The target is immunity protein 42 of a polymorphic toxin system from Rhizobium.

Target sequence: MIFGNKEHFAIESGVSKFLKSKNQMAIGFFNIYINSFQYGVRKEDASILGSSYYEVKNRIKDTGKHGFSKLLSAAEIIHIFQYESYGIGSRVDDLIAHQDGKLLQEIIDNKIVWAPDGDAAFDDGGHVFQIDEGKMVRIIGFINDIPAKNTSEIRIEAVKFYKILQDWSDFFYKDWDRNH

Starting antibody Fv, with its heavy and light chains each numbered sequentially: VH: DVQLQESGPSLVKPSQTLSLTCSVTGDSVKYRPWSWIRKFPGNRLEYMGYVDYSGNTRYNPSLKSRISITRDTSKNQYYLDLNSVTTEDTATYYCANDYRGYWGQGTLVTVSA VL: DIVLTQSPATLSVTPGNSVSLSCRASQSVKAFLHWYQQKSHESPRLLIKYADQRLSGIPSRFRGRGRGTRFRLSINSVETEDFGMYFCQQLYRRRYTFGGGTKLEIK

Structure prediction before any mutation:
Amino acid sequence: MIFGNKEHFAIESGVSKFLKSKNQMAIGFFNIYINSFQYGVRKEDASILGSSYYEVKNRIKDTGKHGFSKLLSAAEIIHIFQYESYGIGSRVDDLIAHQDGKLLQEIIDNKIVWAPDGDAAFDDGGHVFQIDEGKMVRIIGFINDIPAKNTSEIRIEAVKFYKILQDWSDFFYKDWDRNH
Amino acid sequence: DVQLQESGPSLVKPSQTLSLTCSVTGDSVKYRPWSWIRKFPGNRLEYMGYVDYSGNTRYNPSLKSRISITRDTSKNQYYLDLNSVTTEDTATYYCANDYRGYWGQGTLVTVSA
Amino acid sequence: DIVLTQSPATLSVTPGNSVSLSCRASQSVKAFLHWYQQKSHESPRLLIKYADQRLSGIPSRFRGRGRGTRFRLSINSVETEDFGMYFCQQLYRRRYTFGGGTKLEIK
């Protein structure tokens, strides 16, 4: 059950078992595709999909609020995140030395991290950042390794991006409602 | 420089709750995962759990229903509560930031009747 | 859970000789592995972060290597201050675990 285009941006989920709890909803997988790169574990029992569902609902609710104040490359944003969150790499004087954690604070406060550490759906090490840029949404994916791997990036019209999220969440909720 | 300091009782009776405080200076508990780790007699280390930058927690499954880690970002502190302790919980308790490798001095907590 | 197995449990060495300590993970932790030293009555001291990155102030005789499931800490020309416990810690997927430790002692 795929929403969007895997060669651009898509969400895919698969359910192995529906659960009665509205907070848990299902056992299955939730994958995000960016420029044909897959982020998320592809197994029947990868995660509890309620968390994926509510994360998507919250992102729709906060449409336009996932902004970032700096115009930086994907590699630069990933470096800031890895350095400030994990101590990976070294301080870059022009980007980090003058910000001292403020850019990470913005990443966190604006909920730019869609796929974080600790989400079982992304136990492959997948990380996905969403950055709202007015009429466009910038999506960055990477595997959180040293160095970061399988980095991908797209910009997609905000209307199209949020329609994909809405269509998936509506379908998933209806599918759960019928089958639990 | 980042400093972590554990505080709390050194003696706790069986069945009671062990409560410890970690005070952090030089960094913010708001933006990093912060951990509790204990060392048993015999030098075995056990990772107990953490609280992360979103306020979410993750606990060692062996401690699951007994452990609570919380934080107070206004005081720049985070806390360990371990319920229903036994003598097997006697250990030196450390607060730590795993990714940066900063550890407190450790505090020995003895569980004894 | 990811299990870390350290070997040997005890390593006796004459100062001036070199040693290699092993840490093996039950599944890949990529490069998310730290090495700690703990001397008697002290807190653990981070020596090597992320498999091979020596922290500032750590002597160059300490070197880490490895990726995936197999990691080693080498100490070239062991000095008397190097005796103590050595632990590996994995940080992959926030399911942090420690190895059982290797005691480095004077022969």
């Amino acid at each position: 059950m795929i929403f969007g285009n895997k060669e651009h941006f898509a969400i895919e989920s698969g359910v192995s078992k529906f659960l009665k709890s509205k907070n848990q909803m299902a056992i299955g997988f939730f994958n995000i595709y960016i420029n044909s790169f897959q982020y998320g574990v592809r197994k029947e029992d990868a995660s509890i999909l309620g968390s994926s569902y509510y994360e998507v609902k919250n992102r729709i609710k906060d449409t336009g609020k996932h902004g970032f104040s700096k115009l930086l490359s994907a590699a630069e944003i990933i470096h800031i995140f890895q350095y400030e969150s994990y101590g990976i790499g070294s301080r870059v004087d022009d980007l980090i030395a003058h910000q001292d954690g403020k850019l990470l604070q913005e990443i966190i406060d604006n909920k730019i991290v869609w796929a974080p550490d600790g989400d079982a759906a992304f136990d492959d090490g997948g990380h996905v950042f969403q950055i709202d840029e007015g009429k466009m949404v910038r999506i960055i994916g990477f595997i959180n390794d040293i160095p970061a791997k399988n980095t991908s990036e797209i910009r997609i019209e905000a209307v199209k991006f949020y329609k994909i999220l809405q269509d998936w969440s509506d379908f998933f909720y209806k599918d759960w409602d019928r089958n639990h | 420089d980042v400093q972590l300091q554990e505080s709390g009782p050194s003696l706790v009776k069986p069945s009671q709750t062990l409560s410890l405080t970690c005070s952090v200076t030089g960094d913010s508990v708001k933006y990093r995962p912060w951990s509790w780790i204990r060392k048993f007699p015999g030098n075995r280390l056990e990772y107990m759990g953490y609280v992360d930058y979103s306020g979410n927690t993750r606990y060692n499954p062996s401690l699951k229903s007994r452990i609570s880690i919380t934080r107070d970002t206004s005081k720049n502190q985070y806390y360990l509560d371990l319920n229903s302790v036994t003598t097997e919980d006697t250990a030196t308790y450390y607060c730590a930031n795993d990714y940066r490798g900063y550890w407190g001095q450790g505090t020995l907590v003895t569980v004894s009747a | 859970d990811i299990v870390l197995t350290q070997s040997p449990a005890t390593l006796s060495v004459t100062p001036g000789n070199s040693v290699s300590l092993s840490c093996r993970a039950s599944q890949s932790v990529k490069a998310f592995l730290h090495w700690y030293q703990q001397k008697s009555h002290e807190s653990p001291r981070l020596l090597i972060k992320y498999a091979d990155q020596r922290l500032s102030g750590i002597p160059s005789r300490f070197r880490g290597r490895g990726r995936g499931t197999r990691f080693r800490l080498s100490i070239n020309s062991v000095e008397t201050e190097d005796f103590g416990m050595y632990f590996c810690q994995q940080l992959y997927r926030r399911r942090y675990t420690f190895g059982g430790g290797t005691k480095l002692e004077i022969k």

Every structure and every change in binding here is predicted, not measured.

Trial 1. Consider heavy Arg32 to Pro. Does it raise, lower, or preserve predicted binding?

Result: It lowers it. The arginine forms a salt bridge with target Glu84 and a hydrogen bond to its backbone. The variant cannot be placed reliably on the target, so the cause is uncertain, but proline offers no polar side chain and may distort the loop.

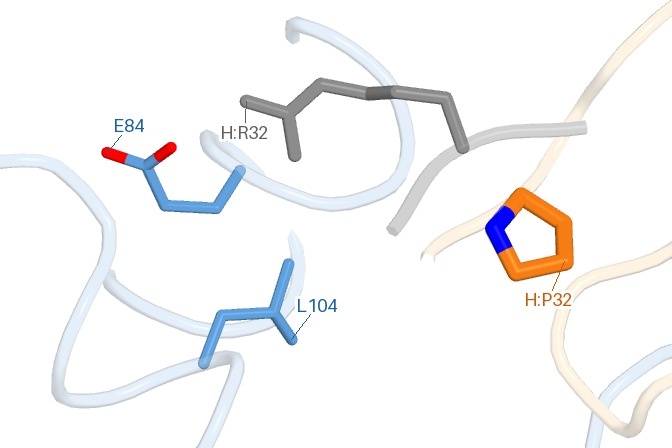
Heavy Arg32 to Pro near target Glu84 and Leu104, with the old side chain gray, the new one orange and target residues blue. In every panel, a dashed line is a polar contact in that particular model; some don't hold up in repeat predictions, and the text doesn't count them.

Trial 2. Relative to the best design so far, does light Tyr50 to Arg give a tighter or a looser predicted binder?

Result: Looser. The tyrosine rests against target Tyr86, Ile88 and Ile146 and hydrogen-bonds to the Tyr86 backbone. No dependable structure emerges with arginine, whose charge probably suits these hydrophobic neighbours poorly.

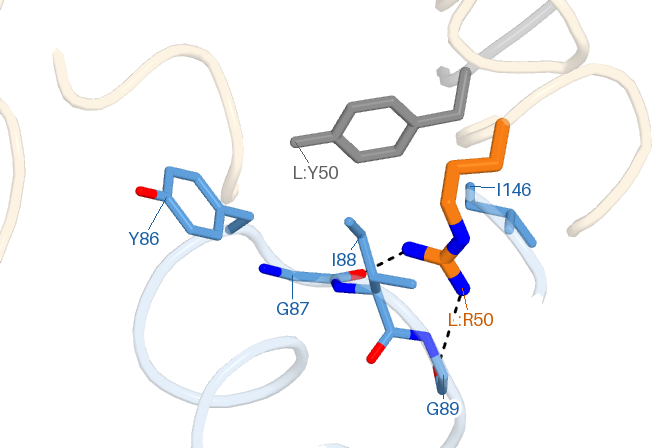
Light Tyr50 to Arg near target Tyr86, Ile88 and Ile146.

Trial 3. Is the light Tyr50 to Lys variant expected to bind more tightly than the best design so far?

Result: No; predicted binding is weaker. Its placement is again uncertain. Both flexible, positive replacements fare worse, suggesting that this patch prefers a ring to a charge.

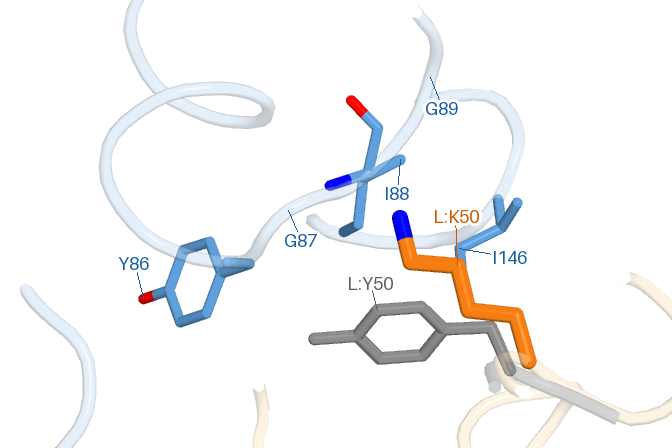
Light Tyr50 to Lys, laid onto the earlier design's pose, near target Tyr86, Ile88 and Ile146.

Trial 4. Suppose we change light Ala31 to Ser. Would that be an upgrade for predicted binding?

Result: No, a downgrade. Alanine's methyl group touches target Ile146. A hydroxyl may be unwelcome beside that nonpolar side chain, though the variant's model is too uncertain to show it. The starting design stays.

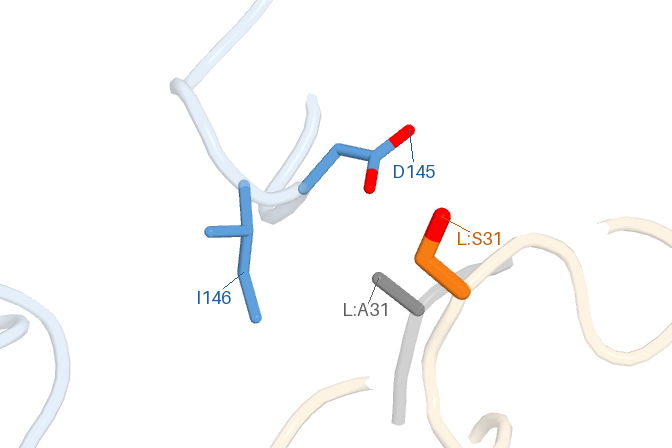
Light Ala31 to Ser, laid onto the earlier design's pose, near target Asp145 and Ile146.

Trial 5. Consider heavy Arg100 to Lys. Does predicted binding rise, fall, or hold?

Result: It rises greatly, and the substitution is kept. Arginine makes a salt bridge with target Glu84 and hydrogen bonds to the backbone of Tyr83 and Glu84, whereas lysine only grazes Glu84.

The binder also shifts. Heavy Tyr53 meets target Phe81, heavy Asn56 meets target Gly118, and heavy Arg58 pairs with target Asp123. Meanwhile, light Lys30 and Arg67 lose their contacts with target Asp145, and light Arg93 loses its salt bridge to target Asp123. The gain may come from this repositioning, which arginine's broader tip perhaps hinders.

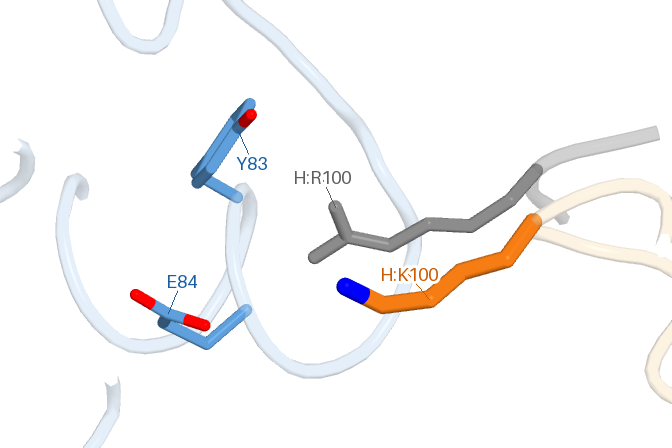
Heavy Arg100 to Lys near target Tyr83 and Glu84.

Trial 6. Against the best design so far, is the heavy Ser54 to Tyr variant modelled as tighter or looser?

Result: Tighter, and it carries forward. Serine has no lasting contact, while tyrosine reaches target Ile108, Lys111, Val113 and Pro116 and hydrogen-bonds to the Val113 backbone. Covering this largely nonpolar surface probably outweighs a contact lost between light Phe32 and target Ile88.

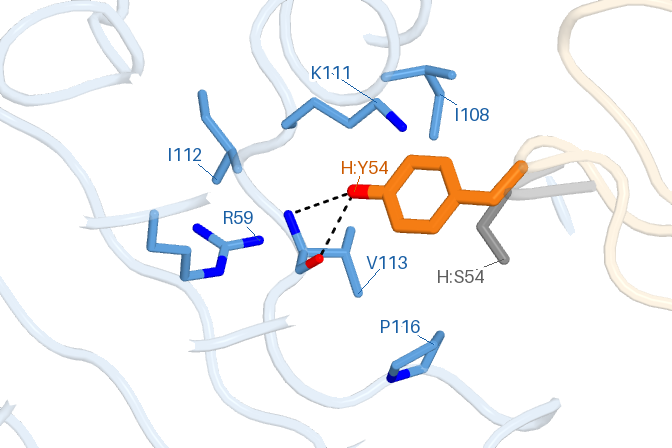
Heavy Ser54 to Tyr near target Ile108, Lys111, Val113 and Pro116.

Trial 7. Does heavy Asn56 to Arg give tighter predicted binding than the best design so far?

Result: Yes, and it is kept. The asparagine by now has no consistent partner. Arginine lies along target Asp117 and Gly118 and hydrogen-bonds to the Pro116 backbone, so its reach and positive charge plausibly suit this acidic loop. Elsewhere, light Arg94 trades contact with target Asp123 for a bond to the Asp119 backbone, and heavy Tyr54 leaves target Pro116.

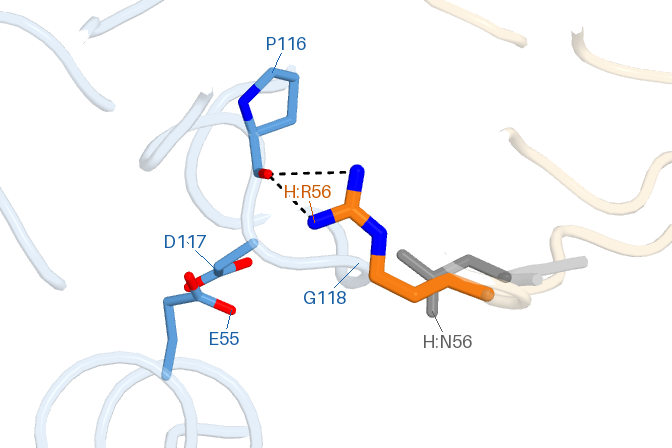
Heavy Asn56 to Arg near target Glu55, Pro116, Asp117 and Gly118.

Trial 8. Suppose the substitution is light Leu55 to Met. Would that be a predicted upgrade?

Result: No, more of a wash. Neither side chain holds a contact with the target, which likely explains the indifference. Leucine stays.

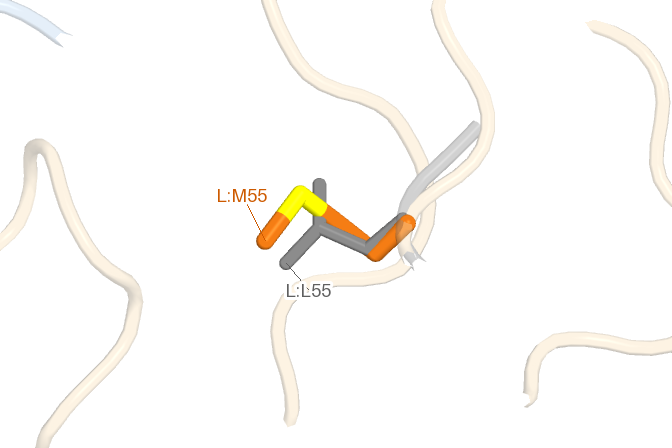
Light Leu55 to Met, with no target residue close enough to draw.

Trial 9. Consider heavy Arg32 to Lys. Does it raise, lower, or preserve computed binding?

Result: It roughly preserves it, and is not adopted. Lysine only brushes target Glu84, giving up arginine's salt bridge and backbone hydrogen bond, and light Arg94 loses its bond to target Asp119. Those bonds seem dispensable, which suggests that proline's penalty here involves more than lost contacts.

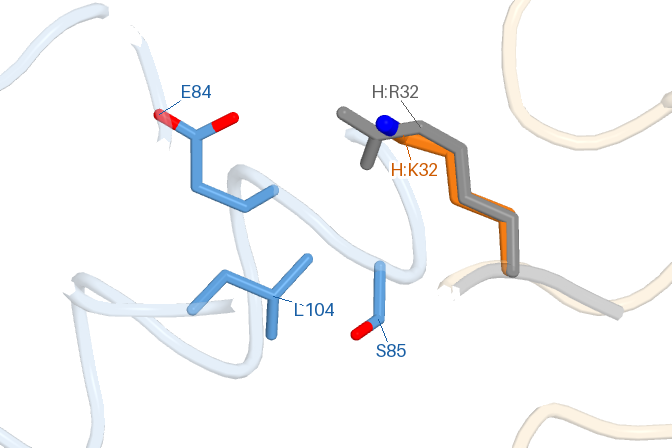
Heavy Arg32 to Lys near target Glu84, Ser85 and Leu104.

Trial 10. With heavy Tyr53 to Phe, heavy Arg58 to Ser and heavy Tyr99 to Trp together, is predicted binding tighter or looser?

Result: Neither; predicted affinity about matches the best design so far, and none is kept. Heavy Phe53 retains target Phe81 and Ile108 and adds Val113. Heavy Trp99 sits against target Tyr86 as tyrosine does, while heavy Ser58 gives up the salt bridge to target Asp123. Light Arg94 gains contact with target Ala120 and Asp123 but loses its Asp119 bond. Gains and losses may cancel, or each may be small.

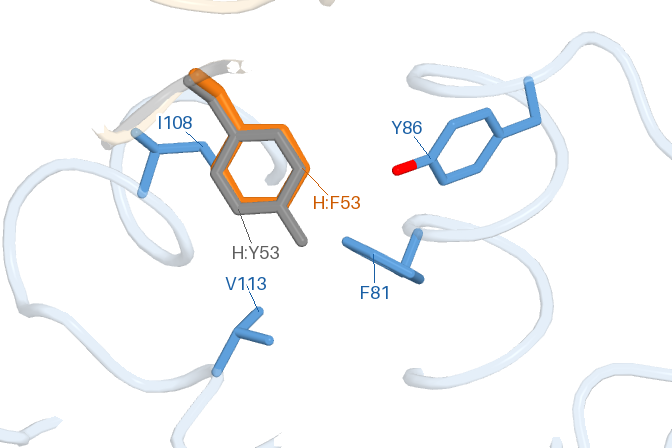
Heavy Tyr53 to Phe near target Phe81, Tyr86, Ile108 and Val113.

Trial 11. Is a variant combining heavy Arg32 to Lys, heavy Pro33 to Ile and light Tyr96 to Ser predicted to bind more tightly than the best design so far?

Result: Yes, and all three carry forward. Heavy Lys32 lacks arginine's backbone bond, but this time keeps the salt bridge with target Glu84 and leans on Glu84 and Leu104. Heavy Ile33 presses against target Tyr86, where proline only skims Ser85. Light position 96 has no regular contact before or after.

Heavy Arg56 exchanges its target Pro116 and Gly118 contacts for a Glu55 salt bridge and a bond to the Asp117 backbone. Light Phe32 regains target Ile88, and light Arg94 loses its bond to target Asp119. Since the lysine alone is neutral, the gain probably needs one or both companions, but neither is tested separately.

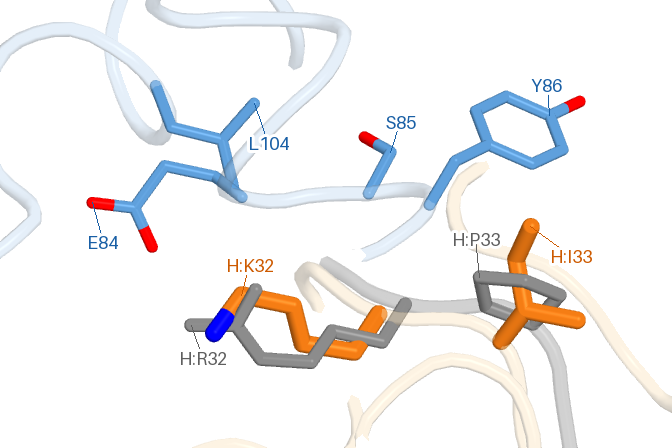
Heavy Arg32 to Lys and heavy Pro33 to Ile near target Glu84, Ser85, Tyr86 and Leu104.

Trial 12. Suppose we change light Tyr50 to Phe. Would that upgrade modelled binding?

Result: No, it comes out about even, and tyrosine stays. Phenylalanine keeps the ring's contacts with target Tyr86, Gly87, Ile88 and Ile146. The hydrogen bond to the Tyr86 backbone disappears, as does one from light Lys49 to target Gly89. Taken with the arginine and lysine variants, this suggests that the ring matters more than its hydroxyl.

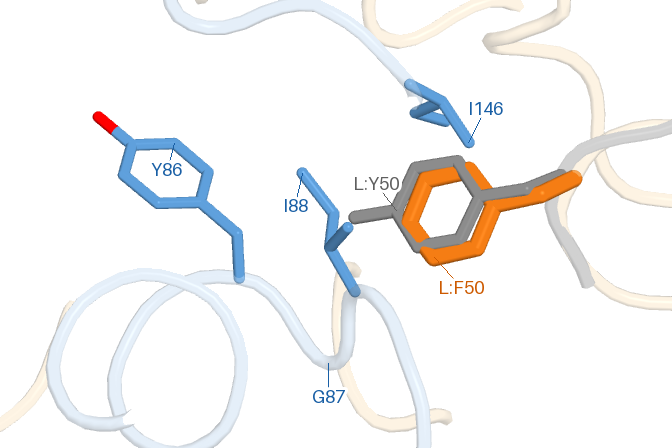
Light Tyr50 to Phe near target Tyr86, Gly87, Ile88 and Ile146.

Trial 13. Consider heavy Lys100 to Met. Does it strengthen, weaken, or preserve predicted binding?

Result: It more or less preserves it, so lysine remains. In this design lysine hydrogen-bonds to the backbone of target Tyr83, while methionine touches Gly87 instead. Heavy Arg56 and light Lys49 lose their bonds to target Asp117 and Gly89 respectively, and light Tyr50 leaves target Gly87. These losses do not explain the even outcome; a slender shape may matter more here than charge.

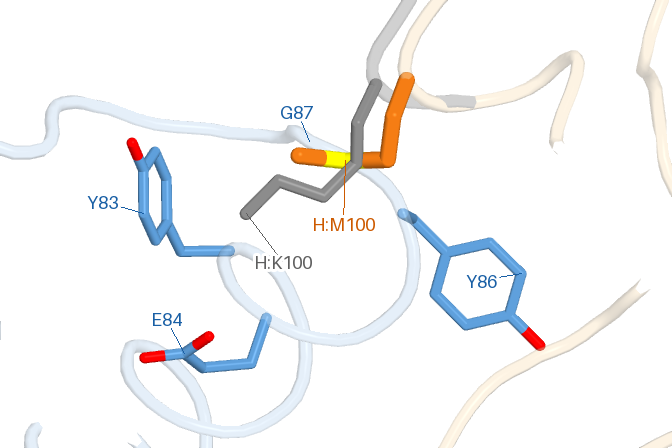
Heavy Lys100 to Met near target Tyr83, Glu84, Tyr86 and Gly87.

Trial 14. Relative to the best design so far, does light Phe32 to Asn make a tighter or a looser predicted binder?

Result: Neither; computed affinity is about the same, and phenylalanine stays. Its ring lies against target Ile88, Asp145 and Ile146, while asparagine scarcely reaches Ile146. The contacts do not show why this costs so little.

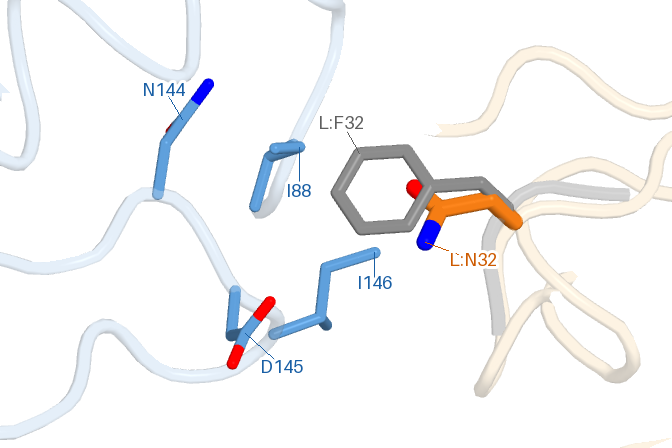
Light Phe32 to Asn near target Ile88, Asn144, Asp145 and Ile146.

The best design overall is: VH: DVQLQESGPSLVKPSQTLSLTCSVTGDSVKYKIWSWIRKFPGNRLEYMGYVDYYGRTRYNPSLKSRISITRDTSKNQYYLDLNSVTTEDTATYYCANDYKGYWGQGTLVTVSA VL: DIVLTQSPATLSVTPGNSVSLSCRASQSVKAFLHWYQQKSHESPRLLIKYADQRLSGIPSRFRGRGRGTRFRLSINSVETEDFGMYFCQQLYRRRSTFGGGTKLEIK

It carries heavy Arg32 to Lys, Pro33 to Ile, Ser54 to Tyr, Asn56 to Arg and Arg100 to Lys, plus light Tyr96 to Ser. It is predicted to bind far better than the start, with a confidently modelled interface.

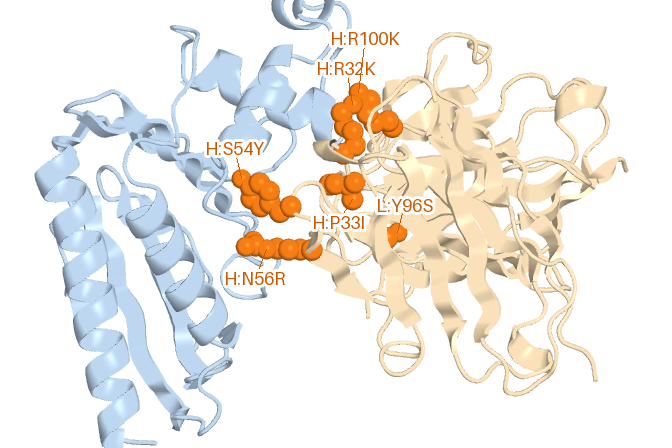
The final complex, with the target pale blue, the binder pale orange and side chains that differ from the start as orange spheres.

For this target, the predictions favor rings and other hydrophobic side chains on two patches. Heavy Ile33, heavy Tyr99 and an aromatic residue at light 50 gather around target Tyr86. Heavy Tyr31, Tyr53 and Tyr54 surround target Ile108, with heavy 54 also reaching Val113.

They also favor positive side chains facing the target's acids. The clearest case is heavy Arg56, beside target Glu55 and Asp117. In the final model, heavy Lys30 also pairs with target Asp109, heavy Lys32 with target Glu84, light Arg95 with target Asp123, and light Lys30 and Arg93 with target Asp145.

At heavy 100 the predictions prefer a slim lysine or methionine, while light 32 tolerates losing its ring. The choices they disfavor are arginine at heavy 100, proline at heavy 32, serine at light 31 and a positive charge at light 50.